# A Helical Minibinder Against a YwqK Family Antitoxin

The target was a YwqK family antitoxin from Pseudomonadota, possibly a single domain of it. All structures and binding changes described here were computed, not observed.

Target sequence: MNKYLKLSLILFLIYSCSTNEVKEPVDCVNMVYKEGMAYFEDQVFSGSCIVYTGDKKMNQLLSFKRGAPSGVHEGYYYPGEELEFRGNRKRGEIHGDYQRYHLNGEVHMSGKLKKGFRVGLWSIYDNKGKLLEERKYFNGKIIDSTTYINE

Starting binder, 93 residues: EELTEEEIEKAFYEVKNEIMKLSPKEGKKVFLDFIESLSGEELEIFMNILATRMIAAVQLFLKDLDIDPETVAKIVKEKGEEALELFKEALKQ

Computed backbone of the complex, before any changes:
């Protein structure tokens, strides 16, 4: 074997090992919820967990900070585990940017929430990226909407 | 014939996939028809699936379809108090 090819393969293996070390989420089935607080192995939980379907496909990724839902919240389509939605929770409530996707990966819905209420402009698209509807929310209430006709 | 838990869970995922192809208004109708189609016992199983596997996602799902949880609660209550209790647990996430 050429020594440069051998060195290249060795460097690739080293790089692959170094970049693949990631802390894994726990299984959410092992969480205990008491009064809105998440515990794992009898301790207040900080980190992430995966909710599985009955046949062990990833259904959701949940994040917790000191027992409270906080951080990234993702959902996945069944059975291919494609990203279905991505949002965030802040101190137990849905907050910030939120996107929901069609099965083919195109955006279906996007907008923002504040303390669990939809706020501002929300856009709804078909699975080809065409805008179907826009809604404006003020404190969780629809104050205007437009439906678009597509050819 | 009563559906098993596995059959109900998979049926829901297929319904959800169809809902994602539709407008929120059309998706709302499909979802409400789905829960109306379940027997009292099947609905209890479904609400338990929501409470244990769709953590925090039930509220997001209902909001995405512009469904008032009270509308769901009325349908569920007509089919059994146990299913209603489980629906309330699913909403607490």
């Amino acid at each position: 074997m050429n020594k440069y090819l051998k060195l290249s393969l060795i460097l690739f293996l080293i790089y692959s090992c170094s970049t693949n070390e990631v802390k894994e989420p726990v299984d959410c089935v092992n969480m205990v919820y008491k009064e809105g607080m998440a515990y794992f192995e009898d301790q207040v939980f900080s980190g992430s967990c995966i909710v599985y379907t009955g046949d062990k496909k990833m259904n959701q990724l949940l994040s917790f900070k000191r027992g409270a839902p906080s951080g990234v919240h993702e959902g996945y389509y069944y059975p291919g585990e494609e990203l279905e939605f991505r949002g965030n929770r802040k101190r137990g409530e849905i907050h910030g940017d939120y996107q929901r996707y069609h099965l083919n990966g195109e955006v279906h819905m996007s907008g923002k929430l504040k303390k669990g209420f939809r706020v501002g402009l929300w856009s709804i698209y078909d699975n080809k990226g065409k805008l179907l509807e826009e809604r404006k929310y003020f404190n969780g209430k629809i104050i205007d909407s437009t439906t678009y006709i597509n050819e | 014939e009563e559906l098993t838990e596995e059959e109900i869970e998979k049926a829901f995922y297929e319904v959800k996939n169809e809902i994602m192809k539709l407008s929120p208004k059309e998706g709302k109708k499909v979802f409400l028809d789905f829960i109306e189609s379940l027997s009292g016992e099947e609905l209890e199983i479904f609400m338990n699936i929501l409470a244990t596997r769709m953590i925090a996602a039930v509220q997001l799902f209902l909001k995405d379809l512009d469904i008032d949880p009270e509308t769901v609660a009325k349908i569920v209550k007509e089919k059994g108090e146990e299913a209603l209790e489980l629906f309330k647990e699913a909403l607490k996430q």

The binder lay across the target's strands and adjoining loops. In helix 1, K10 and Y13 rested against target Y78, and K16 paired with target E84. Binder R53, ending helix 3, made backbone hydrogen bonds to target N59 and Q60. In helix 4, L60 met a hydrophobic patch, and D64 formed salt bridges with target R100 and R118.

## 1. M20->K + M54->L

Binder M20, in helix 1, packed against target Y77 and R100, while loop residue M54 grazed target N59 and Q60.

Predicted binding was reduced. K20 hydrogen-bonded to Y77 and paired with E84, but brought positive charge near R100, a repulsion that may have outweighed those gains. L54 remained peripheral. The starting binder stayed the working design.

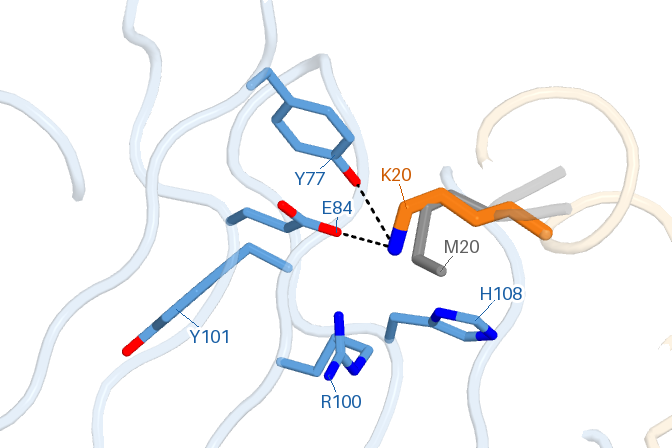
M20->K near target Y77, E84 and R100, with the old side chain gray, the new one orange and target residues blue. Here and below, any dashes link polar atoms that lie close in one sampled model; the text goes by what most predictions agree on, which may be fewer bonds.

## 2. Y13->V + L65->M

Binder Y13 lay against target T53 and Y78. L65, in helix 4, had no stable contact.

Predicted binding was much weaker, with no reliable pose, and the pair was dropped. Valine probably could not replace the broad aromatic surface, although neither mutation was tested alone.

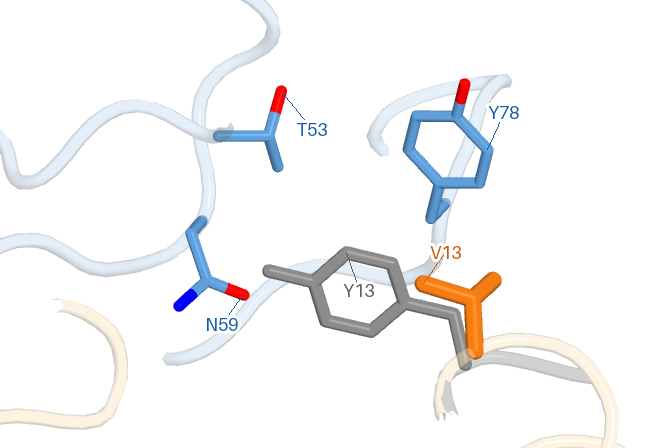
Y13->V, overlaid on the earlier pose, with target T53 and Y78.

## 3. P24->E + M54->F

Binder P24, in helix 2, only brushed target R135, and M54 made its light contact with N59 and Q60.

Predicted binding improved, and this became the working design. E24 formed salt bridges with target R118 and R135, and F54 settled against N59. Either charge pairing or the ring's fuller packing could have contributed.

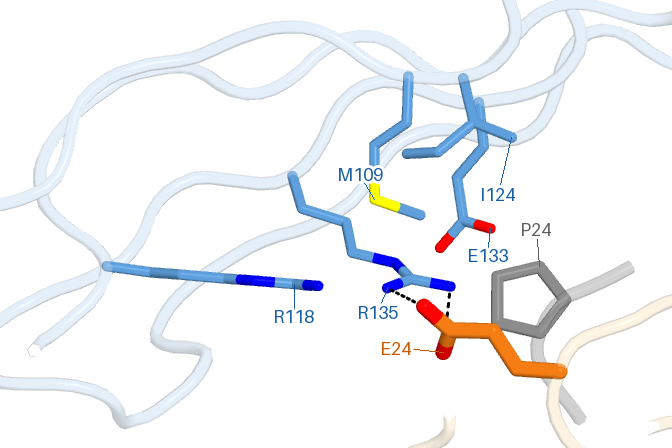
P24->E near target R118 and R135.

## 4. E24->P + I55->G

Binder E24 held its new salt bridges. Loop residue I55 packed against target Y33 and L62, its backbone bonding to Q60.

Predicted binding was essentially unchanged, although P24 lost the salt bridges and G55 made no lasting contact. The contacts do not explain this tolerance, but it suggests that E24 was not essential to the preceding gain. The working design retained E24 and I55.

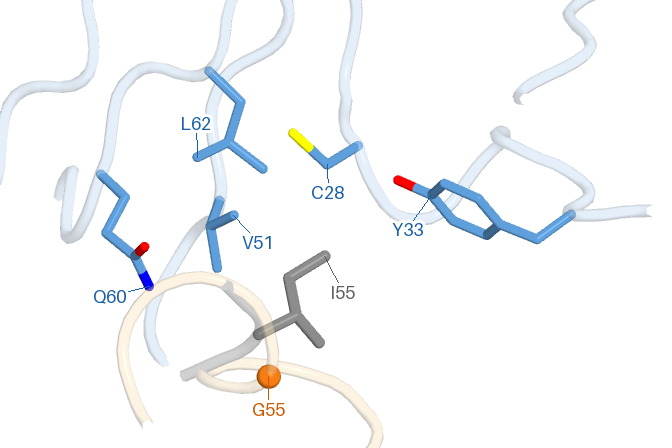
I55->G near target Y33, Q60 and L62.

## 5. E24->Y + D64->L

Both binder carboxylates faced target arginines: E24 paired with R118 and R135, and D64 with R100 and R118. D64 also hydrogen-bonded to Y98.

Predicted binding fell sharply, and no dependable pose emerged. Removing both charges probably left this basic patch poorly complemented. Neither mutation was kept.

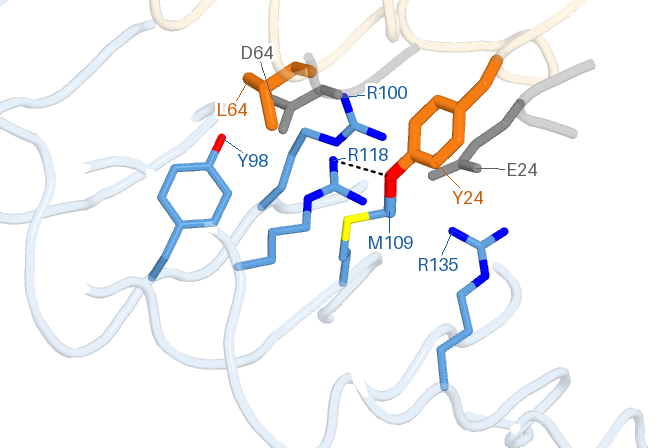
D64->L and E24->Y near target Y98, R100, R118 and R135.

## 6. Q59->K + K63->Q

In helix 4, binder Q59 had no persistent partner, while K63 touched target G116 and bonded to its backbone.

The pair gave stronger predicted binding and entered the working design. K59 packed against target F117. Q63 hydrogen-bonded to the backbones of G116 and R118 and rested against F117 and G140. A neutral amide can both donate and accept hydrogen bonds, which plausibly suited exposed backbone beside an arginine. Elsewhere, binder R53 gained contact with target V51, while E24 lost its bridge to R118.

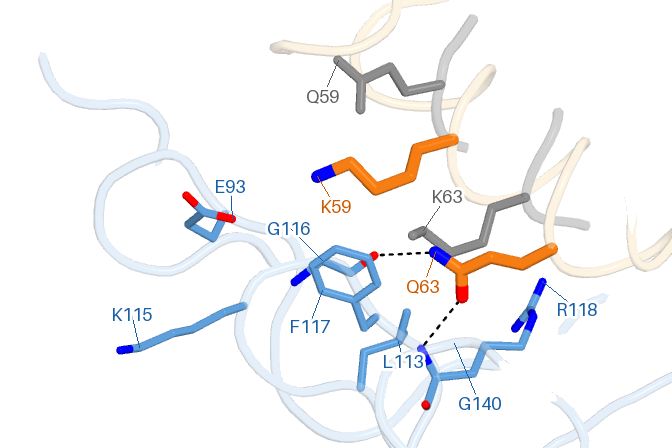
K63->Q and Q59->K near target G116, F117, R118 and G140.

## 7. A56->R + L60->F

Binder loop residue A56 sat against target I94, and L60 against Y98 and L113.

Predicted binding weakened, so the working design stood. R56 reached target P69 and made a backbone hydrogen bond with R89, but placed like charges together. F60 packed against I94 and Y98, while binder I55 lost contact with L62. Repulsion or added bulk may have displaced the loop.

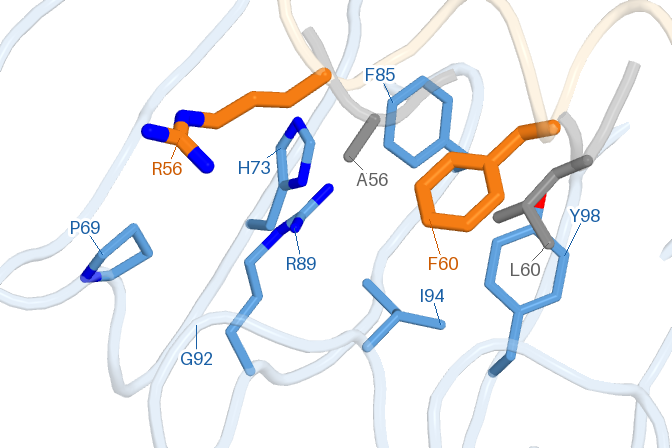
A56->R and L60->F near target P69, R89, I94 and Y98.

## 8. R53->V + L60->A

Binder R53 lay against target V51 and bonded to N59 through its backbone. L60 contacted Y98 and L113.

A large reduction in predicted binding ruled out the pair. V53 touched N59 and made a backbone bond to Q60 but left V51, and A60 scarcely reached I94. Shortening both side chains probably removed too much contact surface.

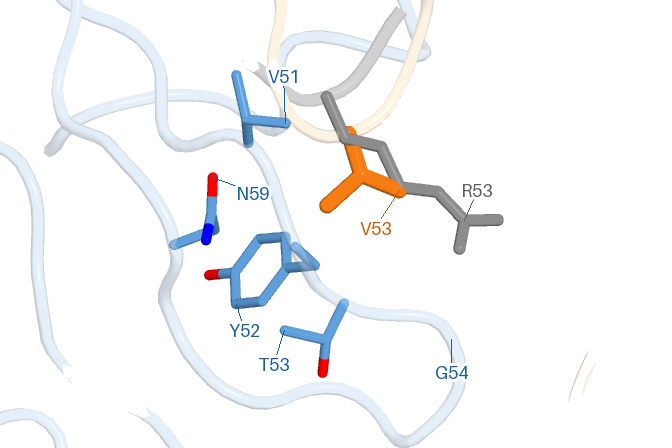
R53->V near target V51 and N59.

## 9. R53->N + I55->G

Binder R53 was again mutated at its V51 contact, together with I55, which touched target L62 and made backbone bonds to Q60 and H73.

This candidate had far weaker predicted binding and was set aside. N53 made only a backbone bond to Q60, G55 disengaged, and binder F54 and A56 lost their packing. Because G55 had been tolerated in candidate 4, suspicion fell on position 53, though the background differed.

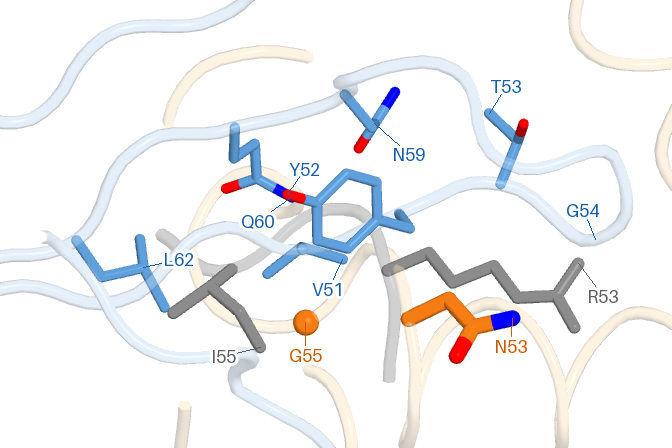
R53->N and I55->G near target V51, N59, Q60 and L62.

## 10. R53->Y + L60->H

Aromatic rings replaced binder R53, beside target V51, and L60, beside Y98 and L113.

Predicted binding was greatly reduced, and neither ring was retained. Y53 packed against V51 and T53, with backbone bonds to N59 and Q60, whereas H60 traded leucine's partners for I94. Either histidine fitted poorly, or covering V51 was insufficient to replace arginine.

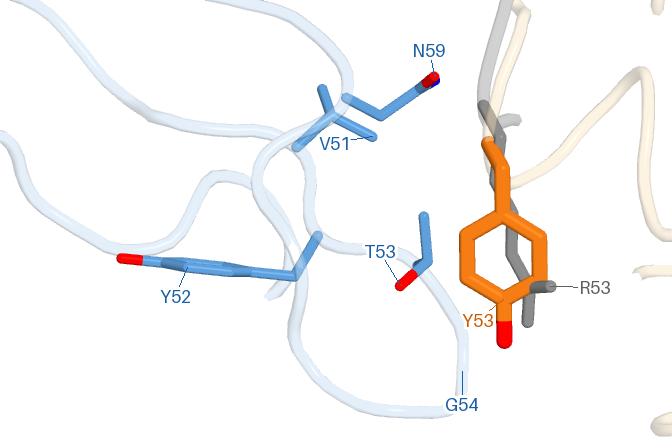
R53->Y near target V51, T53 and N59.

## 11. R53->D + I55->F

Binder R53 and I55 packed against target V51 and L62, respectively, with both backbones hydrogen-bonded to the target.

Much weaker predicted binding left the working design in place. D53 only skimmed V51, N59 and Q60. F55 packed against Y33 and L62, but the backbone bonds at both positions disappeared, suggesting that the segment no longer lay properly along the target.

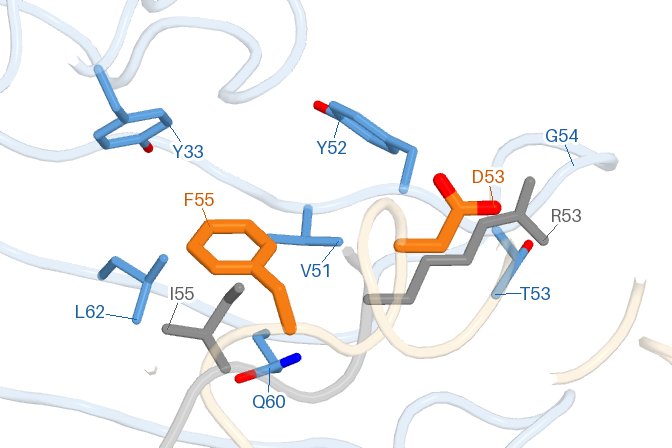
I55->F and R53->D near target Y33, V51, Q60 and L62.

## 12. E24->P + L60->E

By now, binder E24 made only glancing contact with target R135 and I142. L60 still rested against Y98 and L113.

Predicted binding was stronger, and both mutations were carried forward. The restored P24 remained marginal. E60 kept the Y98 contact and formed salt bridges with R100 and R118, while binder D64 gave up its bridge to R100. Glutamate probably suited this site because its methylenes could lie against the ring while its carboxylate reached the arginines, a pairing unavailable to leucine, phenylalanine, alanine or histidine.

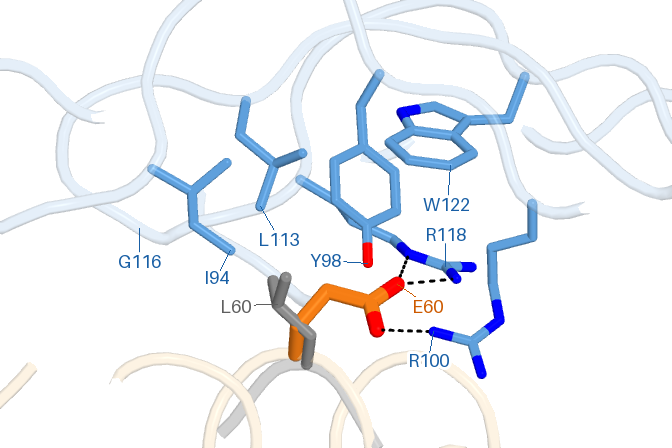
L60->E near target Y98, R100 and R118.

## 13. K16->Y + Q63->E

Binder K16 paired with target E84, close to the like-charged R100. Q63 bonded to the backbones of G116 and R118.

Predicted binding was drastically reduced, the pose was uncertain, and the candidate was discarded. Tyrosine cannot form the salt bridge, and glutamate lacks the amide's hydrogen-bond donor. Either loss could have been responsible.

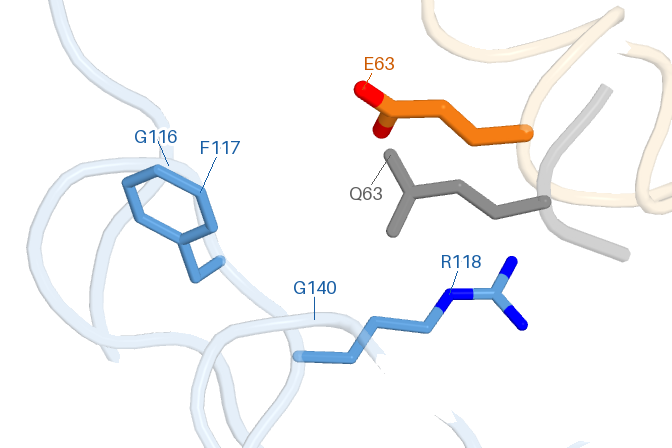
Q63->E near target G116, F117 and R118.

## 14. K16->R + P24->V

Binder K16 held its salt bridge to target E84, and P24 lay at the fringe of R135.

Predicted binding stayed about level, and the working design was unaltered. R16 preserved the bridge and V24 remained peripheral, suggesting that either basic residue could serve at position 16.

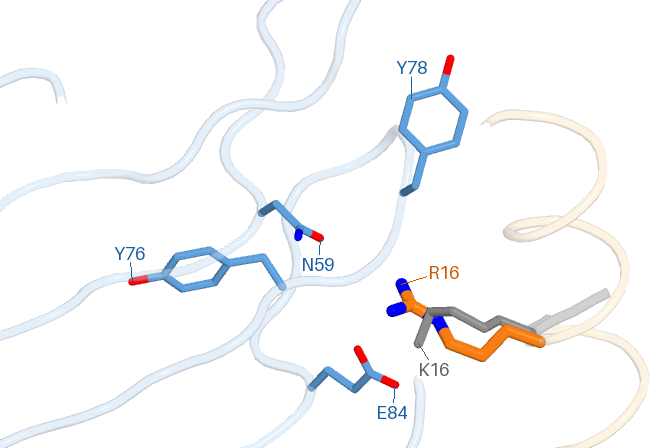
K16->R near target Y78 and E84.

## 15. R53->D + D68->W

Binder R53 still covered target V51, while loop residue D68 lightly touched target K141.

Predicted binding was far weaker, and the pair was rejected. W68 packed against K141, and D53 kept the backbone bond to N59 but lost V51. Every replacement of R53 had accompanied a large loss, implicating its side chain, although each came with a second mutation.

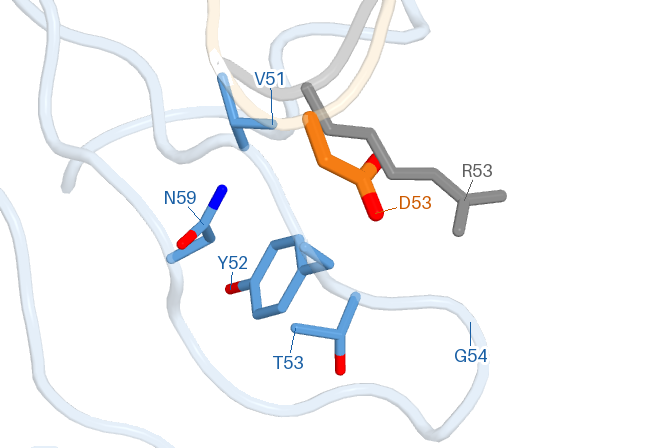
R53->D near target V51 and N59.

## What the Target Favors

Candidate 12 was the best overall, with much stronger predicted binding than the start and a confidently modelled interface. It carried M54->F + Q59->K + L60->E + K63->Q.

Final sequence: EELTEEEIEKAFYEVKNEIMKLSPKEGKKVFLDFIESLSGEELEIFMNILATRFIAAVKEFLQDLDIDPETVAKIVKEKGEEALELFKEALKQ

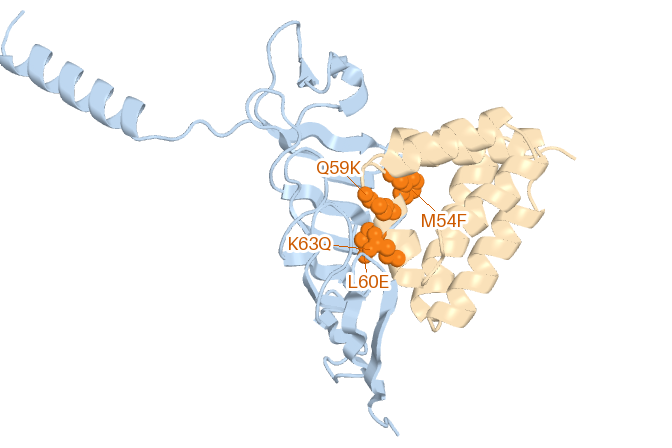
The final complex, with the target pale blue, the binder pale orange and side chains differing from the start as orange spheres.

Since mutations came in pairs, individual preferences remain inferences. The predictions favor acidic residues at binder positions 60 and 64, facing target R100, R118 and R135. They favor a neutral amide at 63 for the backbone of target G116 and R118, with binder K59 against F117. Helix 1 appears to need an aromatic at 13, against target Y78, and a basic residue at 16, opposite E84. Arginine is preferred at 53, followed by F54, I55 and a small A56, with this segment's backbone bonded to the target. Position 24 appears permissive.

The predictions discourage replacing R53, shrinking Y13, stripping acidic residues from opposite the arginine patch, or adding positive charge beside target R89 or R100.